# Side-chain replacements in an antibody Fv against a molybdopterin synthase sulfur carrier subunit

Target sequence: MSQVTVLLRGAYRDFAGRSRMSVDAATVGEALERAIEACPALRERVRDEHGRLREHLNVFANDEDIRRLDGERTALNEGDIVHLIPAISGG

Starting Fv, heavy and light variable domains: VH: QVELVQSGAEVKKPGESLKISCKGSGYSFASSLVGWVRQAPGKGLEWMGIINMYDLDARYSPSFQGQVTISADKSISTAYLQWSSLKASDTAMYYCATLSILRDTLAYWGQGTLVTVSS VL: DIALTQPASVSGSPGQSITISCTGTSSDPNYVLVVSWYQQHPGKAPKLMIYDDDQRPSGVSNRFSGSKSGNTASLTISGLQAEDEADYYCSSFVWETLETVFGGGTKLTVL

Predicted starting complex, target first:
Amino acid sequence: MSQVTVLLRGAYRDFAGRSRMSVDAATVGEALERAIEACPALRERVRDEHGRLREHLNVFANDEDIRRLDGERTALNEGDIVHLIPAISGG
Amino acid sequence: QVELVQSGAEVKKPGESLKISCKGSGYSFASSLVGWVRQAPGKGLEWMGIINMYDLDARYSPSFQGQVTISADKSISTAYLQWSSLKASDTAMYYCATLSILRDTLAYWGQGTLVTVSS
Amino acid sequence: DIALTQPASVSGSPGQSITISCTGTSSDPNYVLVVSWYQQHPGKAPKLMIYDDDQRPSGVSNRFSGSKSGNTASLTISGLQAEDEADYYCSSFVWETLETVFGGGTKLTVL
Repeated sequence: MSQVTVLLRGAYRDFAGRSRMSVDAATVGEALERAIEACPALRERVRDEHGRLREHLNVFANDEDIRRLDGERTALNEGDIVHLIPAISGG
Repeated sequence: QVELVQSGAEVKKPGESLKISCKGSGYSFASSLVGWVRQAPGKGLEWMGIINMYDLDARYSPSFQGQVTISADKSISTAYLQWSSLKASDTAMYYCATLSILRDTLAYWGQGTLVTVSS
Repeated sequence: DIALTQPASVSGSPGQSITISCTGTSSDPNYVLVVSWYQQHPGKAPKLMIYDDDQRPSGVSNRFSGSKSGNTASLTISGLQAEDEADYYCSSFVWETLETVFGGGTKLTVL
């Protein structure tokens, strides 16, 4: 378990009522679950009905999009940042 | 590292057209969001609009919608700000800047282009 | 709609600490503001000093610090120096419209 920061951008800040939170997590998927547990309103904005990430949500581990890594299984180190970023142009 | 170099100062008359440029360097520029900021003499910073260099989609502040055109040429890594008919009130310093989505901020700024429009 | 309000001017003596405030107002009760701070010397482009309320880019002196309480952000400059005399702007980014909102700016005078 590593202490990491979840940074919320755009509407995700408004849904959660905060711009960031500190959580203990070993992977990106765990960090997202800790954030949802702290702010239940995030669940339907982050996850679809099958528990998969929403298509309009971009998730970064530090400077890298997790789609270019191991997705939600991406390992996290102490002090890492997980960014929740709304899609800008539908790409 | 992103470096933004803007075109030189301009002296124009009301009614004339003008197109100023902002040339970026670095591979990340082709996927950058480039904003334009106006600063009238002795005044604060004003947001004008932004262009996505990837798909060339431009969005404008309501105050500048229909007043200017924001465009780009990807082949030479250059964004543009353009007037079809300048007014004296367009006299200002114009900056381009890149938006960092990971920082929610304008991280890199051009040196500015002074536009003077006088009767 | 988001508006950012700054004092028009502040002043301090060399070696002192000063604080510049930036108060955000919005019609959306759930809106959460995140603020950046820029320093601008006369005739120069703005320079990013603080982002994400309290983060300092590489190369920015640790005499500059940011904080936020509710919808009021603060830029604090400790150990004030003559070269800190400049205009300071807060800003916030609106994702829905891809707009940057600027405060009106604060002129810092070092006496």

The target is the molybdopterin synthase sulfur carrier subunit from the Terrabacteria group. Its site has a charged part, formed by Arg9, Arg13, Asp14 and Arg20, and a largely nonpolar part, formed by Phe60, His83, Ile85, Pro86 and Ile88.

All structures and binding effects here are computed, not measured. Antibody residues are labelled heavy or light and numbered sequentially along each chain; unlabelled residues belong to the target. Each mutant is made from and compared with the baseline, the best design so far.

## Light E96D

Light Glu96, in CDR-L3, lies near the like charge of Asp14. With aspartate here, the mutant is predicted to bind about as well as the baseline and is not kept. The Fv sits differently, with light Asp96 contacting Gly10 and hydrogen bonding to the Ala11 backbone, for no evident net gain.

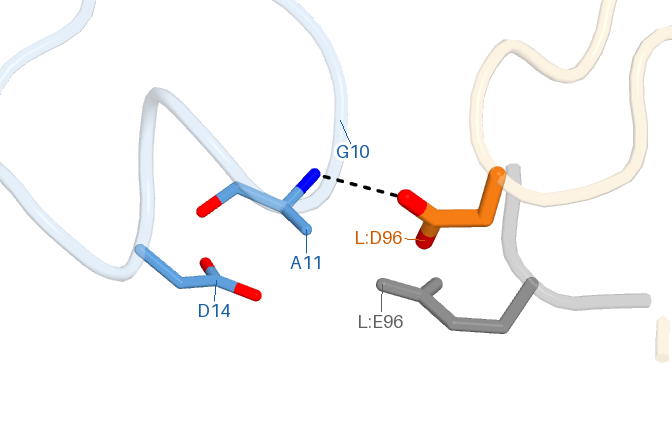
Light E96D beside Gly10, Ala11 and Asp14, with the old side chain gray, the new one orange and target residues blue. Throughout, dashed lines are the polar contacts of just the one model drawn; the text follows the consensus of the predictions, so the two can differ.

## Heavy D104W

Heavy Asp104, in CDR-H3, rests against Arg9 and forms salt bridges with Arg9 and Arg13. With tryptophan, predicted binding deteriorates sharply. No reliable complex emerges, probably because a bulky neutral ring cannot pair with the arginines as a carboxylate does.

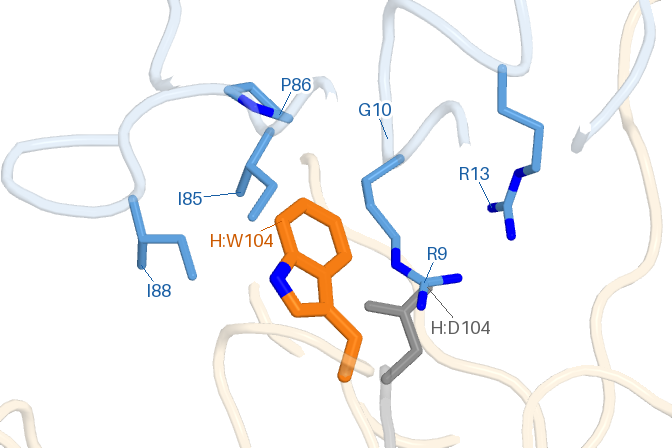
Heavy D104W with Arg9, Arg13 and nearby target residues.

## Light V32H

Histidine replaces light Val32, a CDR-L1 residue nestled against Arg13, Gly17 and Arg18. Modelled target engagement is greatly reduced. The mutant cannot be placed with confidence; the larger, more polar ring may not fit where valine does.

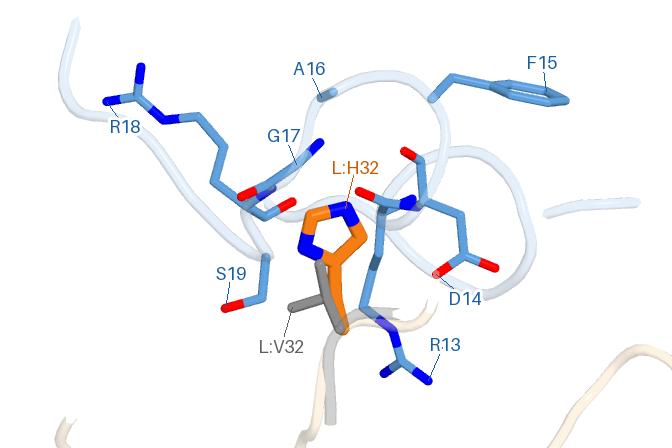
Light V32H overlaid on the baseline pose, with target residues Arg13 through Ser19.

## Heavy D104T

This replacement puts a small, neutral threonine in place of heavy Asp104, the partner of Arg9 and Arg13. The mutant is predicted to be a weaker binder than the baseline. Threonine only grazes Arg9, and the contacts of light Val32 with Arg18 and light Asp52 with Arg20 disappear. Heavy Ile101 gains contact with Ile88, which apparently cannot make up for the lost salt bridges.

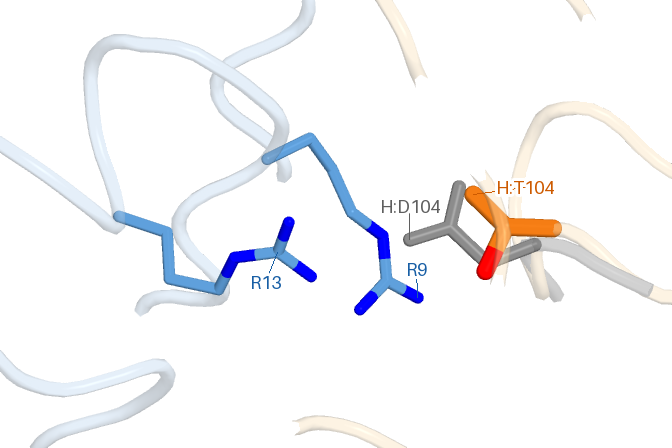
Heavy D104T with Arg9 and Arg13.

## Heavy R59L

Heavy Arg59, in CDR-H2, makes marginal contact with Ile88. With leucine, computed binding deteriorates. Leucine does settle against Ile88, but the Fv adopts a different pose. The local contact does not explain the loss, which may stem from that rearrangement.

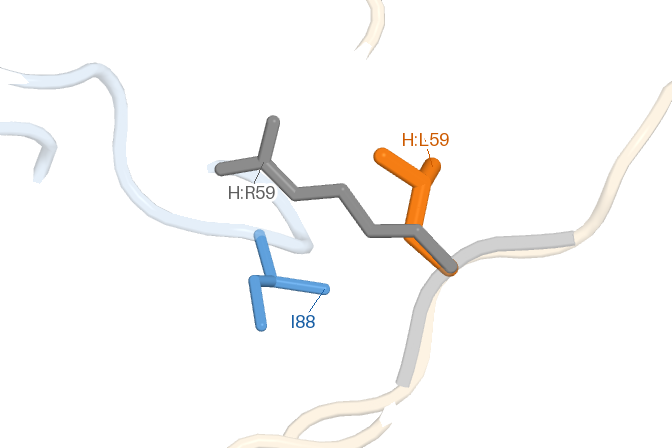
Heavy R59L near Ile88, with the baseline Fv overlaid on the mutant's pose.

## Light W95L

Leucine replaces light Trp95, which reaches from CDR-L3 across Arg9, Gly10, Ile85, Pro86 and Ile88. Predicted engagement falls far below the baseline, and the placement of the Fv becomes uncertain. Although leucine is hydrophobic, it is probably too small to cover the surface spanned by the broad indole ring.

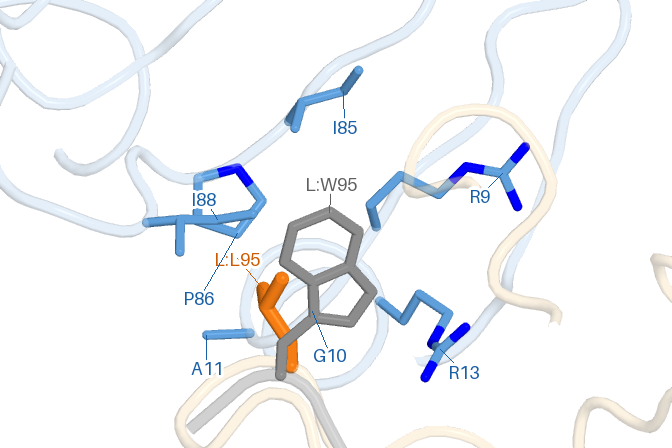
Light W95L overlaid on the baseline pose, with target residues including Arg9, Gly10, Ile85, Pro86 and Ile88.

## Heavy R103T

Threonine replaces heavy Arg103, a CDR-H3 residue that only brushes Arg9. The mutant is predicted to be a stronger binder and becomes the baseline. Threonine is just as peripheral, so direct contacts do not account for the gain. One plausible reason is the removal of a positive charge near an arginine-rich surface.

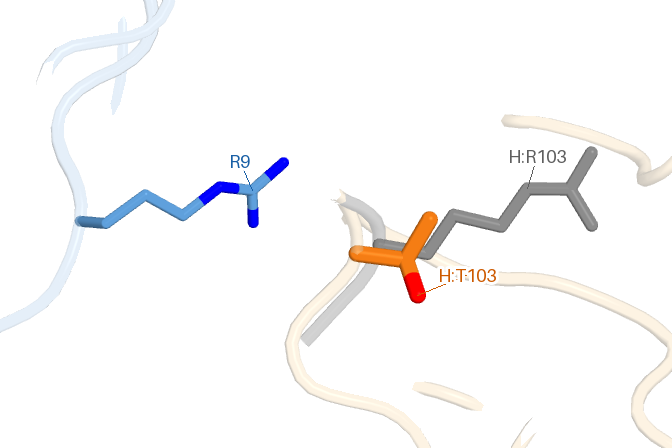
Heavy R103T with Arg9.

## Light W95V

In the new baseline, light Trp95 lies against Gly10, Ile85, Pro86 and Ile88. With valine in its place, modelled binding deteriorates severely, and no dependable pose is found. Together with the leucine result, this suggests that the position needs the size and flat face of tryptophan as well as its hydrophobicity.

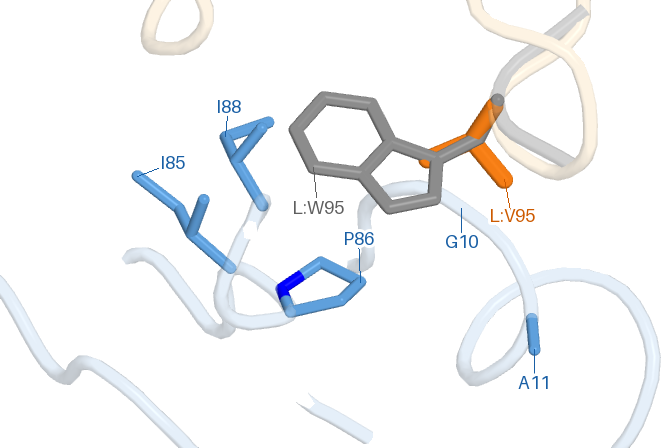
Light W95V overlaid on the baseline pose, with Gly10, Ala11, Ile85, Pro86 and Ile88.

## Heavy L102Q

Heavy Leu102, in CDR-H3, sits against Phe60, Asp63 and His83 and makes a backbone hydrogen bond with Arg9. Replacing it with glutamine greatly reduces computed engagement. The modelled complex is too uncertain to assign contacts. A polar amide is costly to remove from water and is likely a poor partner for the Phe60 ring.

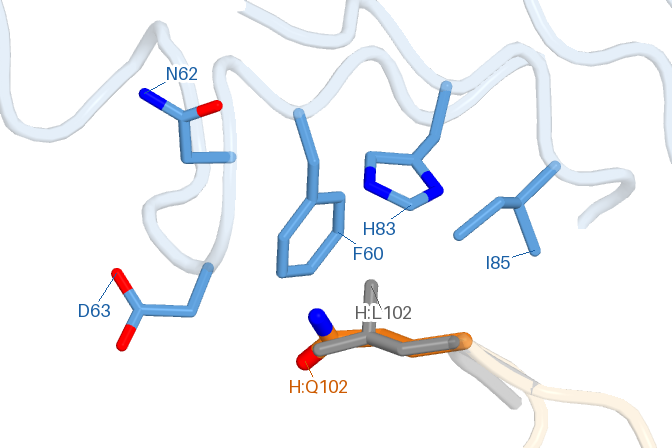
Heavy L102Q overlaid on the baseline pose, with Phe60, Asn62, Asp63, His83 and Ile85.

## Heavy L102I

Isoleucine, an isomer of leucine, replaces heavy Leu102 beside Phe60, Asp63 and His83. This mutant is predicted to be a much weaker binder than the baseline, and it too lacks a reliable pose. Since volume and hydrophobicity are preserved, shape seems to matter. Branching closer to the main chain could spoil the fit or disturb the backbone hydrogen bond with Arg9.

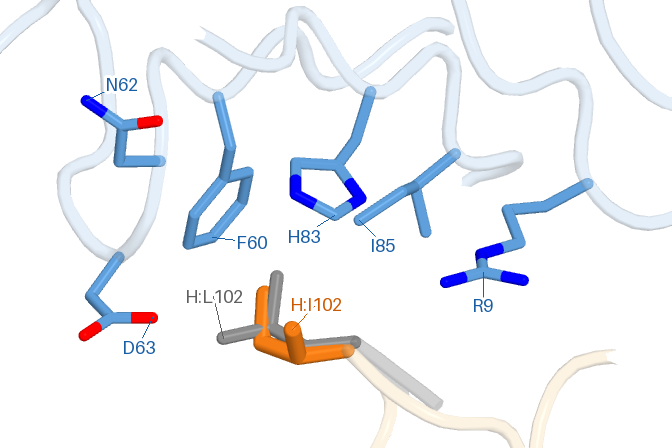
Heavy L102I with Arg9, Phe60, Asp63, His83 and neighbouring target residues.

## Light Y31K

Lysine replaces light Tyr31, a CDR-L1 residue in slight contact with Asp14. Predicted binding improves greatly, and the replacement joins heavy R103T in the baseline. Light Lys31 forms a salt bridge with Asp14, light Val32 gains a backbone hydrogen bond with the same residue, and light Asp28 no longer holds a like charge close to it. The gain probably comes from giving this acidic residue complementary surroundings.

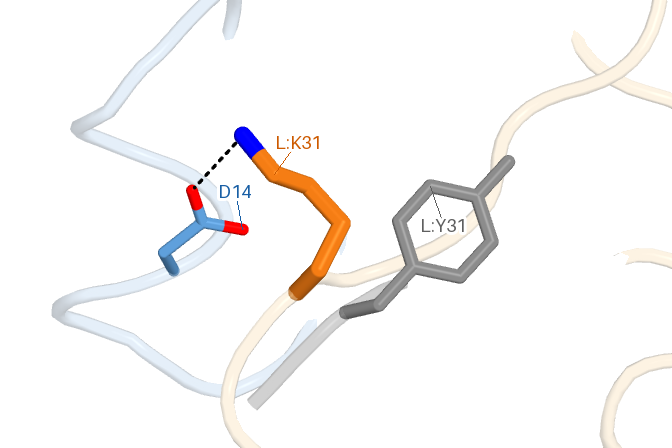
Light Y31K with Asp14.

## Heavy I101W

Heavy Ile101, in CDR-H3, rests on Ile85. With tryptophan here, modelled engagement is sharply reduced. The new ring contacts Ile88 instead of Ile85, while heavy Leu33 loses its own contact with Ile88. The larger side chain appears to displace existing packing rather than add to it.

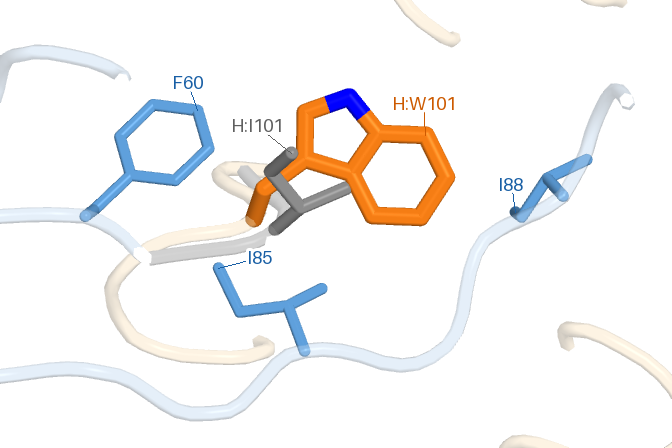
Heavy I101W with Phe60, Ile85 and Ile88.

## Heavy D104E

Glutamate replaces heavy Asp104, which lies against Arg9 and pairs with both Arg9 and Arg13. The mutant is computed to be a stronger binder and is carried forward as the baseline. Heavy Glu104 retains the packing and both salt bridges. Light Val32 gains a backbone hydrogen bond with Arg13, although heavy Leu33 loses contact with Ile88. The extra methylene may let the carboxylate reach the arginines with a more comfortable geometry.

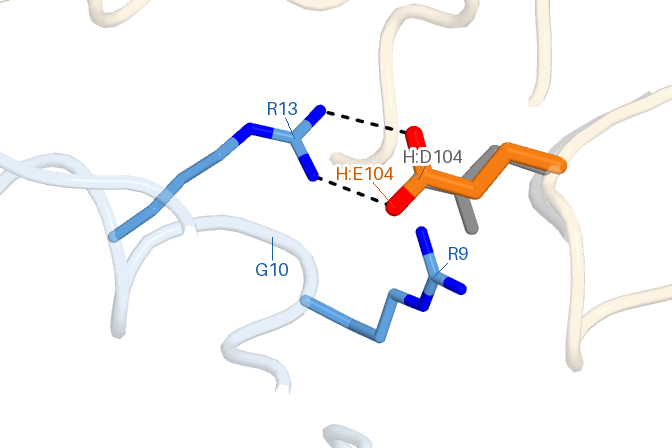
Heavy D104E with Arg9, Gly10 and Arg13.

## Light L98Q

Light Leu98, in CDR-L3, leans against Ile88. With glutamine, predicted binding holds steady, and the baseline is unchanged. Glutamine only skims Ile88 and Ser89, which suggests that the leucine contact contributes little.

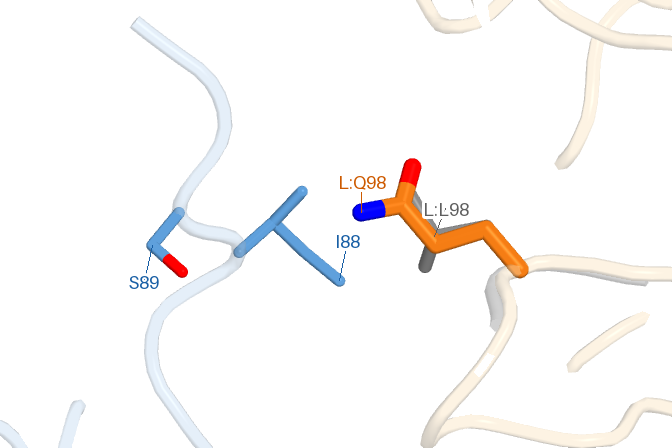
Light L98Q with Ile88 and Ser89.

## Light N30D

Aspartate replaces light Asn30, a CDR-L1 residue that just reaches Asp14. Computed engagement is comparable to the baseline, and the replacement is not kept. The contact stays marginal, perhaps too distant or too exposed to water for the added negative charge to matter.

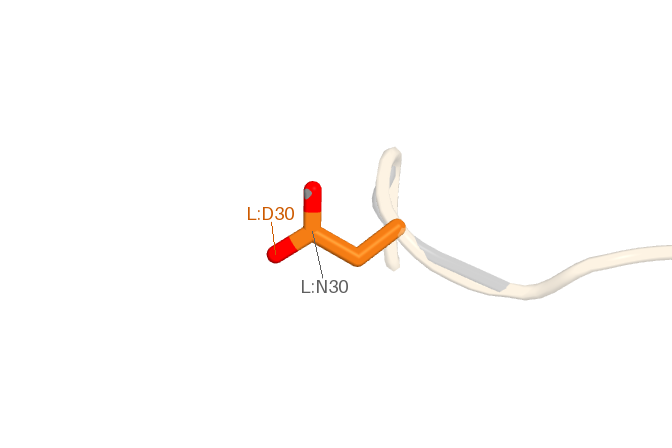
Light N30D, with no target residue close enough to be drawn.

## Light D52L

Light Asp52, in CDR-L2, forms a salt bridge with Arg9 and a backbone hydrogen bond with Arg20. The leucine mutant is predicted to be a far weaker binder than the baseline. The bond with Arg20 survives, but the salt bridge is lost, as is the backbone hydrogen bond between light Val32 and Arg13. Heavy Ile101 gains a backbone hydrogen bond with Arg9 and contact with Ile88. These apparently do not substitute for a second carboxylate at Arg9.

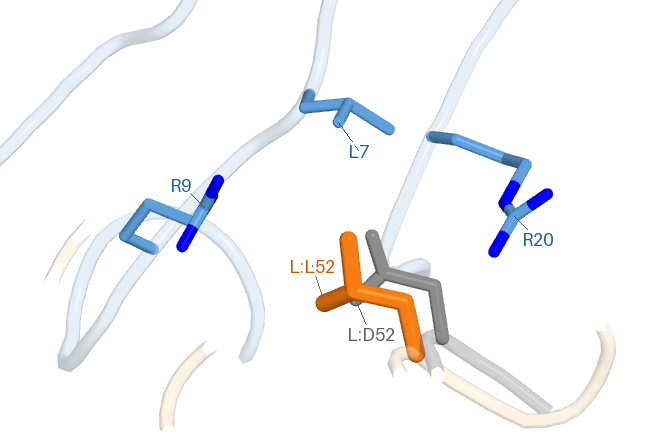
Light D52L with Leu7, Arg9 and Arg20.

## The final design

The best design combines heavy R103T/D104E with light Y31K. It has a confidently modelled interface and is predicted to bind far better than the starting Fv.

Final Fv: VH: QVELVQSGAEVKKPGESLKISCKGSGYSFASSLVGWVRQAPGKGLEWMGIINMYDLDARYSPSFQGQVTISADKSISTAYLQWSSLKASDTAMYYCATLSILTETLAYWGQGTLVTVSS VL: DIALTQPASVSGSPGQSITISCTGTSSDPNKVLVVSWYQQHPGKAPKLMIYDDDQRPSGVSNRFSGSKSGNTASLTISGLQAEDEADYYCSSFVWETLETVFGGGTKLTVL

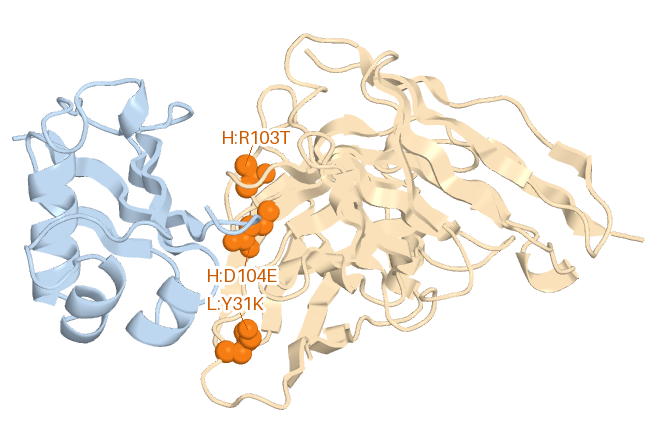
The whole final complex, with the target pale blue, the Fv pale orange and the side chains of heavy R103T/D104E and light Y31K as orange spheres.

## What the target wants from a binder

At the charged part of the site, the predictions favor matching each charge locally. Arg9 and Arg13 call for an acid at heavy 104, preferably glutamate, supported at Arg9 by light Asp52. Asp14 calls for a positive partner, supplied by lysine at light 31. Light Asp54 pairs with Arg20, though no mutant tests its contribution. At heavy 103, near Arg9, threonine is favored over arginine.

At the packing positions, the predictions favor particular shapes: a broad tryptophan at light 95 over Ile85, Pro86 and Ile88, leucine at heavy 102 against Phe60 and His83, isoleucine at heavy 101 on Ile85, and a compact valine at light 32. They disfavor neutralizing the acids that face Arg9, shrinking light 95, putting rings at heavy 101 or light 32, changing the polarity or branching of heavy 102, and placing leucine at heavy 59. Light 30, 96 and 98 each tolerate the one replacement tried and appear to offer the most room for variation.